The starting design is a nanobody (VHH) modelled against an antibiotic biosynthesis monooxygenase family protein from Streptomyces. It sits with its CDR3 spread across the target's helices and strands, with CDR1 and CDR2 touching alongside. All structures and effects on binding here are computed predictions, not measurements.

Target: MPMDSQPVNAPDSSVTFINIFEIAAEHVDAFVTQWEQRAALLSTKPGFLDSQLHRARSSQSRFQLVNVSHWESQEAWEAATADTEFQERTRAAREAPQTPITSSPGLYDVAAEFSA

Starting nanobody: QVQLVETGGGLVQTGGSLRLSCKASGRTSGILGMGWFRQAPGKERDFVAKIYWDSGGTTYADSVKGRFTISRDNASNMVYLLMNNLKPEDTAVYYCAARVLVTEGGFFFLLKDYWGQGTQVTVSS

Co-folded model of the target and the binder:
Amino acid sequence: MPMDSQPVNAPDSSVTFINIFEIAAEHVDAFVTQWEQRAALLSTKPGFLDSQLHRARSSQSRFQLVNVSHWESQEAWEAATADTEFQERTRAAREAPQTPITSSPGLYDVAAEFSA
Amino acid sequence: QVQLVETGGGLVQTGGSLRLSCKASGRTSGILGMGWFRQAPGKERDFVAKIYWDSGGTTYADSVKGRFTISRDNASNMVYLLMNNLKPEDTAVYYCAARVLVTEGGFFFLLKDYWGQGTQVTVSS
């Protein structure tokens, strides 16, 4: 029997969301508190799996914070991010006086993995 | 800011085919996906098809499955809609859309949707 190879919709698969922050070390504690409040909202959304915010061990690191979170699909992450309440909180936070910070958010797939 | 320009619309007979193209330009590095929507006279804008930019995963409205094919070319920032077996019900203005991850001015991010000006597709009996 011939192999049937046809284009199909690619299944929506789990994704990793990573956000990397440049922020002065003296502002990290306040940022973590604010981040926890927003993360609580996202953790209630369909398709959320988990999230961790990693802080640098050294105040000399260029990247003081890295968020790594996992979602059942890109569609789930988009829906949670587009949520009206999340969007309103994000706009309000952007309009407030800000500590200088740069963030680099993105979606990732596992390209390689190893385990002990 | 992302600008989207559609081309390829026109008049076609029932059962015919058309291919729409959309070029994205500007700050395109954050594009998460692109798609097509359509608006018939007196109706709301309806979803037609979308494609996730990196994975190539696609989604179609039930009314166009099996007849329409969305594809993309990441290198040229182009998305295409091949429309086969067209019906009078497919008559509409077709809009290209892009969803972009935006990090303006700090530590927060948003999803922002950008739209083209639309291209008319008319399917005659």
């Amino acid at each position: 029997m011939p192999m049937d190879s046809q284009p199909v919709n690619a299944p929506d698969s789990s994704v990793t969301f990573i956000n990397i922050f440049e922020i002065a070390a003296e502002h990290v504690d306040a940022f973590v508190t604010q981040w926890e409040q927003r993360a609580a909202l996202l953790s209630t959304k369909p398709g959320f799996l988990d999230s961790q915010l990693h802080r640098a061990r050294s105040s000399q690191s260029r990247f003081q914070l890295v968020n790594v979170s996992h979602w059942e699909s890109q569609e789930a992450w988009e829906a949670a991010t587009a949520d009206t309440e999340f969007q309103e909180r994000t706009r309000a936070a952007r309009e407030a006086p800000q500590t200088p910070i740069t963030s680099s958010p993105g979606l990732y797939d596992v390209a390689a993995e190893f385990s002990a | 800011q992302v600008q989207l320009v559609e081309t390829g619309g026109g008049l076609v007979q029932t059962g015919g085919s058309l291919r729409l193209s959309c070029k994205a330009s500007g700050r395109t590095s954050g594009i998460l996906g692109m798609g097509w929507f359509r608006q018939a006279p007196g109706k709301e804008r309806d979803f037609v098809a979308k494609i996730y930019w990196d994975s190539g995963g696609t989604t179609y409205a039930d009314s166009v499955k099996g007849r329409f094919t969305i594809s993309r070319d990441n290198a040229s920032n182009m998305v295409y809609l091949l429309m086969n077996n067209l019906k009078p019900e497919d008559t509409a203005v077709y809009y290209c859309a892009a969803r972009v991850l935006v990090t303006e001015g700090g530590f927060f991010f948003l999803l922002k949707d950008y739209w083209g000006q639309g291209t008319q597709v008319t399917v005659s009996s």

Numbering is sequential along each chain, not by an antibody scheme. Mutations are always in the binder, and each variant is compared with the baseline, the best design so far.

The first variant combines F107L, F108L and L111Q in CDR3. Phe107 packs against the target's Phe21, Phe31 and Ile101, Phe108 against its Arg38, Thr90, Ala93 and Arg94, and Leu111 against its Trp77, Glu78 and Thr81. Computed binding goes down sharply. Leu107 loses both target phenylalanines and Leu108 reaches fewer residues, which new hydrogen bonds from all three positions apparently cannot offset.

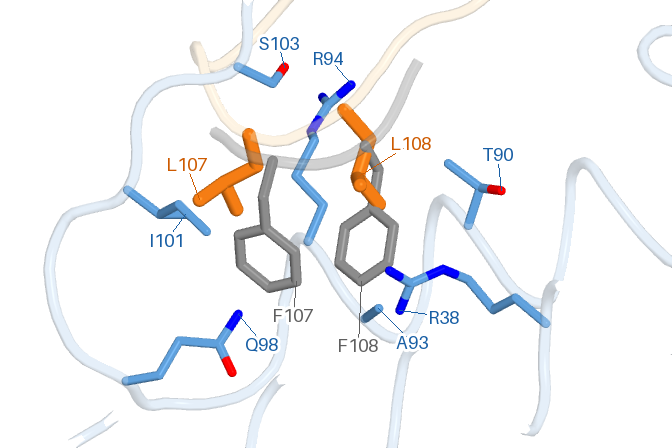
F107L and F108L near target Arg38, Thr90 and Ile101, with old side chains gray, new ones orange and target residues blue. The close-ups each come from a single predicted structure, whose polar contacts are dashed; the text counts only contacts that most of the models share.

R99N and F107I alter the same phenylalanine and an arginine that forms a salt bridge with target Glu78. The pair ranks far lower. Ile107 keeps the old contacts and adds target Arg38 and Ala93, whereas Asn99 packs on target Met3 and loses the bridge, making it the likelier culprit.

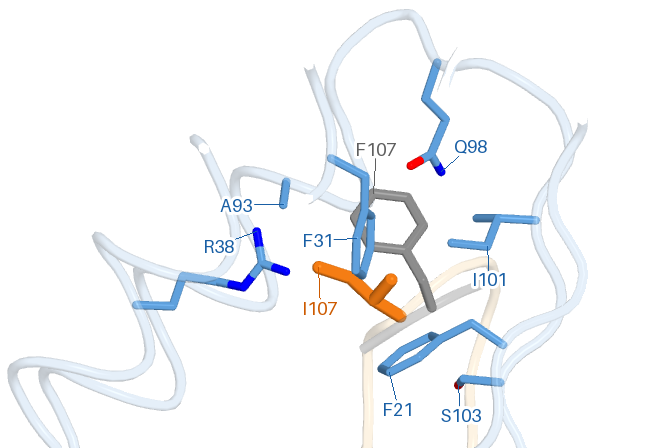
F107I among target Phe21, Phe31, Arg38 and Ile101.

Next come L32G, E104D and G106F. Leu32 in CDR1 rests on target Trp77, Glu104 has a salt bridge and backbone hydrogen bond with target Arg94, and Gly106's backbone bonds to target Ser103. The predicted effect is strongly negative. No reliable pose emerges, though a ring may simply not fit where glycine lay so close to the target.

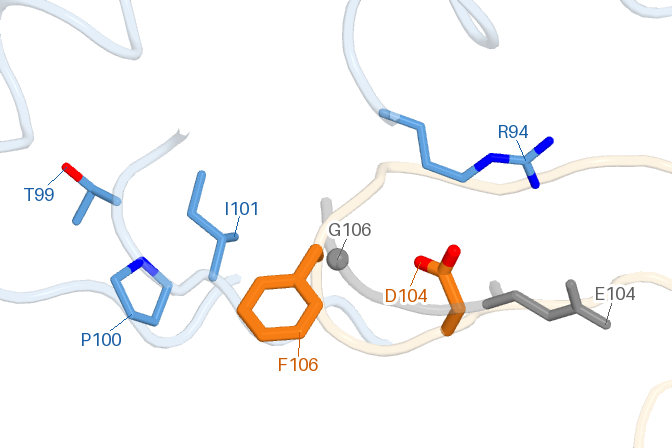
G106F and E104D near target Arg94, Pro100 and Ile101.

L32M with F107H revisits the contacts with target Trp77 and the Phe21/Phe31 patch. This is predicted to be neutral, so the baseline stays. Met32 keeps Trp77 and adds the target's Leu107 and Gln74, while His107 retains phenylalanine's partners, suggesting that a more polar ring can serve here.

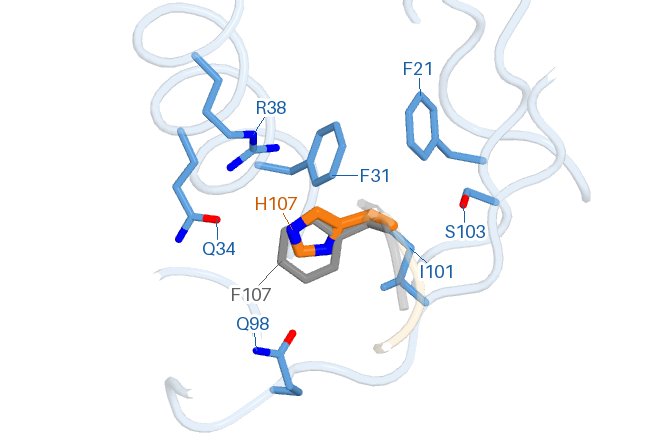
F107H beside target Phe21, Phe31 and Ile101.

Y52W, F107D, F109N and L111F change Tyr52, which leans on target Gln74, and three hydrophobic CDR3 residues, including Phe109 against target Phe17, Trp77, Thr81 and Pro105. The result is a much poorer predicted binder, with no dependable placement. Putting a charge and an amide against nonpolar surfaces is a plausible cause.

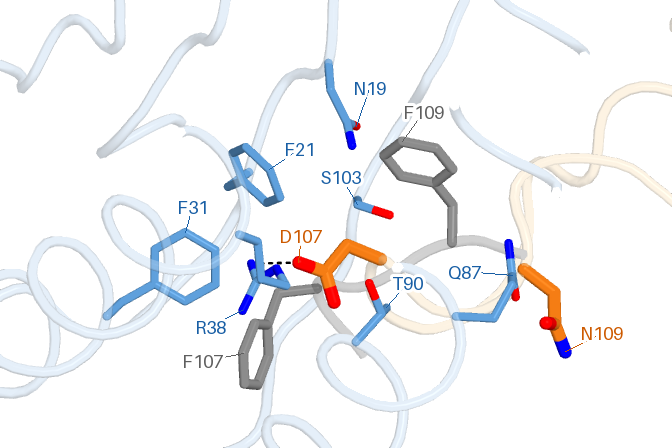
F107D and F109N near target Asn19, Phe21 and Phe31.

With T58L, T59A and L110V, the residues replaced are Thr58, hydrogen bonded to target Asn9, Thr59, which grazes it, and Leu110, on target Thr90. Computed binding hardly moves, and the baseline is unchanged. Leu58 only brushes target Gln6, Val110 brushes target Gln87 and Ala59 has no lasting contact, so the old contacts seem dispensable.

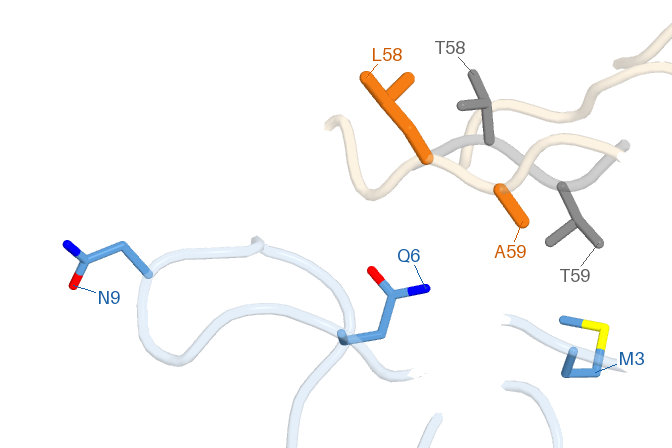
T58L and T59A near target Gln6 and Asn9.

G57K, F107I and F108Y involve a CDR2 glycine just reaching target Ala10, and the phenylalanines on the target's Phe21/Phe31 patch and Thr90–Arg94 helix. This variant ranks higher and becomes the baseline. The pose shifts: Lys57 meets target Asp12, Ile107 again adds Arg38 and Ala93, and Tyr108 hydrogen bonds to target Gln87 and Arg91. Phe109 trades target Trp77 for Phe86 and a backbone bond to Gln87. Tyrosine plausibly suits this polar helix face, but the three mutations share the credit.

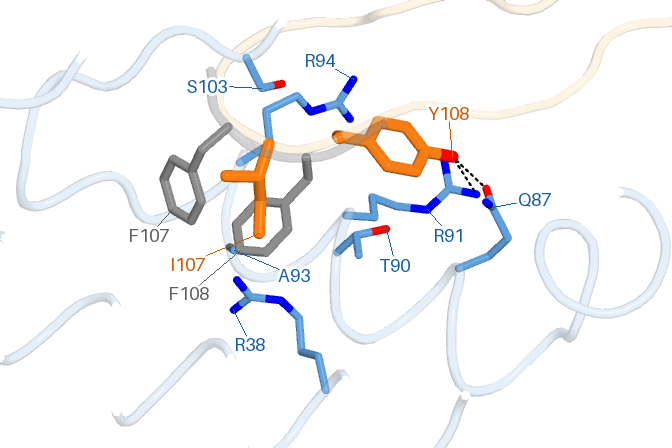
F107I and F108Y near target Arg38, Gln87, Arg91 and Arg94.

R99G, F109Y and L111V act on the bridge to target Glu78, the ring against target Phe17 and Phe86, and the leucine spanning target Trp77, Glu78 and Thr81. Together they are predicted to be deleterious. Tyr109 preserves its contacts, but Gly99 makes no stable ones and Val111 reaches only Trp77, so the shortened side chains are the likely cost.

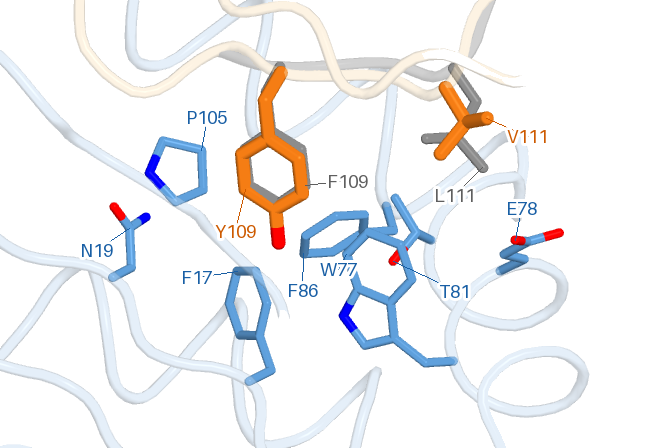
F109Y and L111V near target Phe17, Trp77, Glu78 and Thr81.

Y52E, R99N and G106D replace the partners of target Gln74, Glu78 and Ser103, respectively. Computed binding goes down steeply. The complex has no trustworthy pose, so the damage cannot be traced to any one mutation.

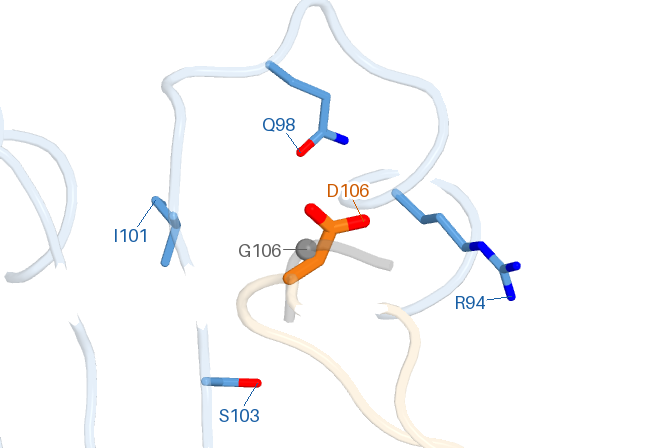
G106D near target Arg94, Ile101 and Ser103.

Y52N, R99Q and Y108W change the same Gln74 and Glu78 partners, plus the tyrosine bonded to target Gln87 and Arg91. The variant ranks far lower, and its placement is uncertain. Losing the salt bridge and tyrosine's hydroxyl could both contribute.

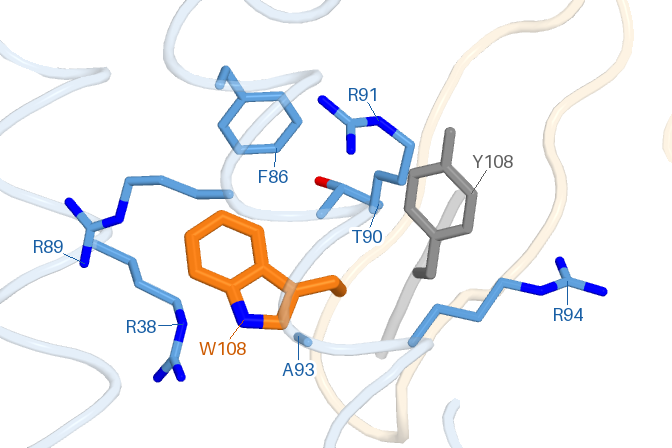
Y108W near target Thr90, Arg91 and Arg94.

Now take G33S, D54G, S55N and F109Y. Gly33 and Asp54 have no persistent contacts, Ser55 skims target Asp109, and Phe109 packs on target Phe17, Thr81, Phe86 and Pro105. The predicted effect is positive, and all four carry forward. Tyr109 keeps the same partners, Ser33 brushes target Met3, Asn55 lightly touches target Asp12, Ser13 and Asp109, and Gly106 gains a backbone-to-backbone bond with target Ser103. Removing Asp54 might ease repulsion from the acidic target, though the contacts reveal no clear cause.

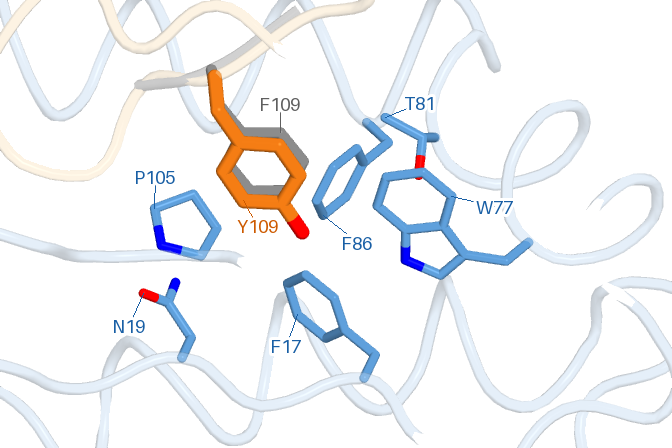
F109Y among target Phe17, Thr81, Phe86 and Pro105.

G35Q and E104K replace a glycine grazing target Met3 and the glutamate paired with target Arg94. Computed binding goes up, giving a new baseline. Lys104 loses the salt bridge but keeps the backbone bond, and Gln35 still only grazes Met3. Asn55 gains a hydrogen bond to target Asp109, while Tyr108 loses its bond to target Gln87 and Lys57 leaves target Asp12. The contacts do not readily explain the gain, but that bridge appears expendable.

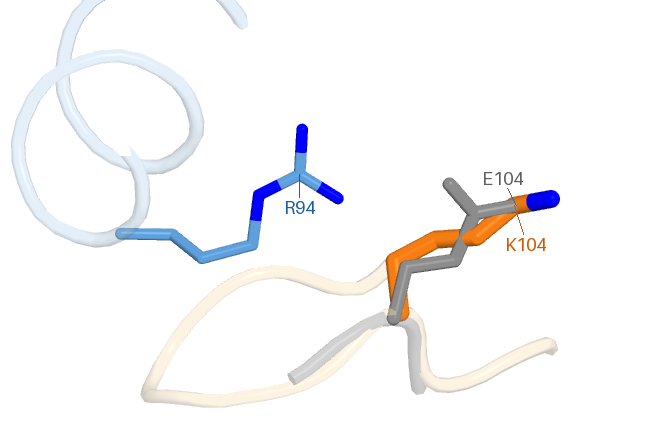
E104K beside target Arg94.

L32S and Y108W swap out the leucine on target Trp77 and Leu107 and the tyrosine on target Thr90, Arg91 and Arg94. This is a far poorer predicted binder. Ser32 exchanges its packing for a hydrogen bond to target Gln74, while Trp108 keeps the helix contacts and bonds to Gln87. Lost hydrophobic cover at 32 is the more visible cost, although tryptophan's bulk may also matter.

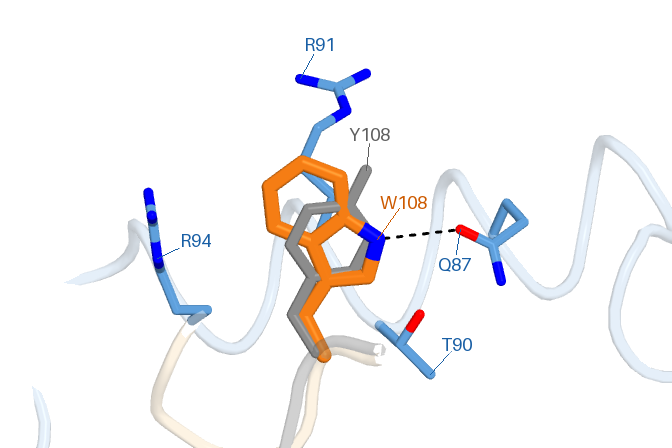
Y108W against target Gln87, Thr90, Arg91 and Arg94.

Q35G restores the glycine near target Met3, and Y109W enlarges the ring against target Phe17 and Phe86. The combination ranks lower. Trp109 adds target Trp77, but Asn55 loses its bond to target Asp109. That bond arrived with Gln35, hinting at an indirect role for the glutamine.

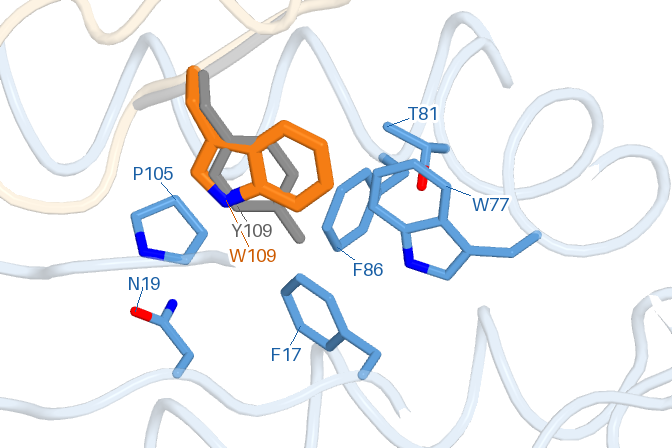
Y109W among target Phe17, Trp77 and Phe86.

Y109W is then paired with L110F, at a leucine that scarcely reaches target Gln87. These mutations are predicted to be deleterious. Phe110 gains nothing, Trp109 and Leu111 both lose target Thr81, and Ile107 loses target Thr90, as if the extra bulk unseats the loop.

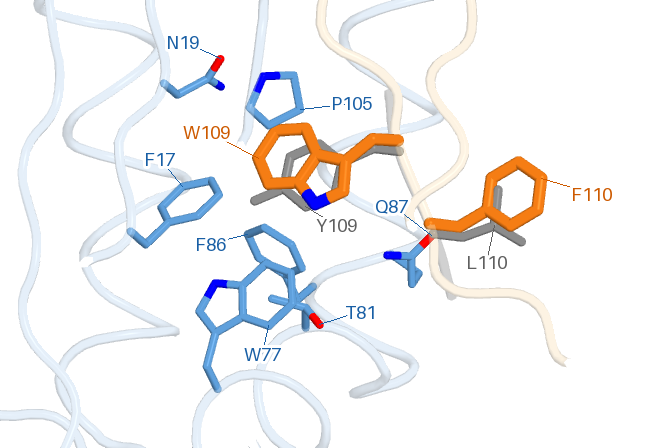
Y109W and L110F near target Thr81, Phe86 and Gln87.

R99N and Y109F change the arginine on target Met3 and Glu78 and the tyrosine beside target Phe17 and Phe86. Computed binding goes down a long way. Asn99 barely reaches Glu78, and Phe109 trades Phe86 for Trp77. Since phenylalanine served in earlier baselines, the missing salt bridge is the stronger suspect.

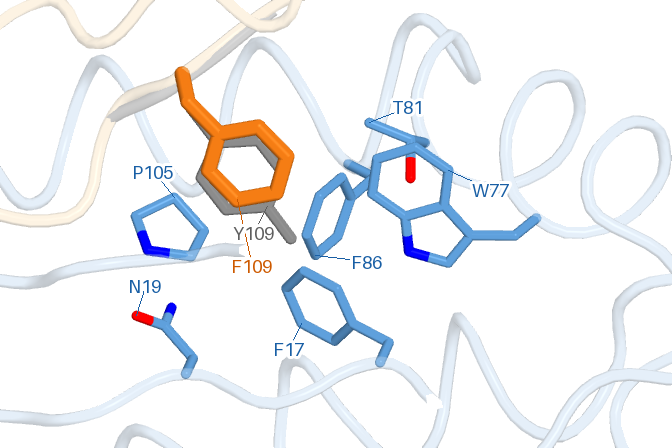
Y109F near target Phe17, Trp77 and Phe86.

The best design overall carries G33S, G35Q, D54G, S55N, G57K, E104K, F107I, F108Y and F109Y. It ranks far higher than the start, with a confidently predicted interface.

Final nanobody: QVQLVETGGGLVQTGGSLRLSCKASGRTSGILSMQWFRQAPGKERDFVAKIYWGNGKTTYADSVKGRFTISRDNASNMVYLLMNNLKPEDTAVYYCAARVLVTKGGIYYLLKDYWGQGTQVTVSS

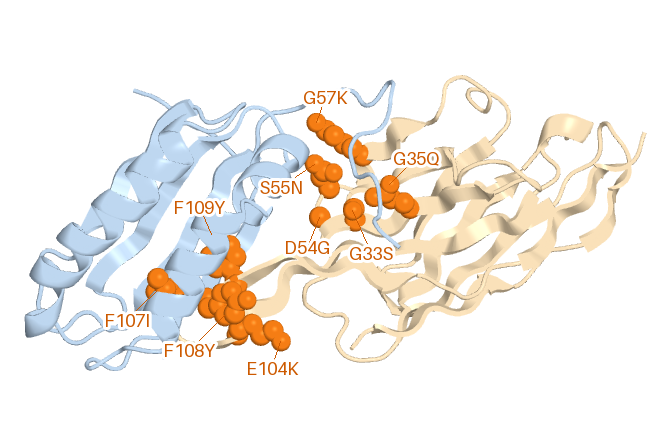
The final complex, with the target pale blue, the binder pale orange and side chains that differ from the start as orange spheres.

No mutation was tested alone, so the lessons are inferences. The predictions favor an interface carried by CDR3: isoleucine at 107 against the target's Phe21, Phe31 and Ile101 (phenylalanine and histidine also appear tolerated), tyrosine at 108 along its Thr90–Arg94 helix, and tyrosine or phenylalanine at 109 against its Phe17 and Pro105. Leu111 and a sizeable hydrophobe at 32 cover target Trp77. Around this core, they favor keeping Arg99 for target Glu78, Gly106 for backbone bonding to target Ser103, and Tyr52 for target Gln74 and Glu75, since every variant replacing one of these ranks lower. Positions 58, 59 and 104 look more forgiving. The changes to avoid, by these predictions, are tryptophan at 108 or 109, shrinking 32 or 111, and trading core packing for small polar or acidic side chains.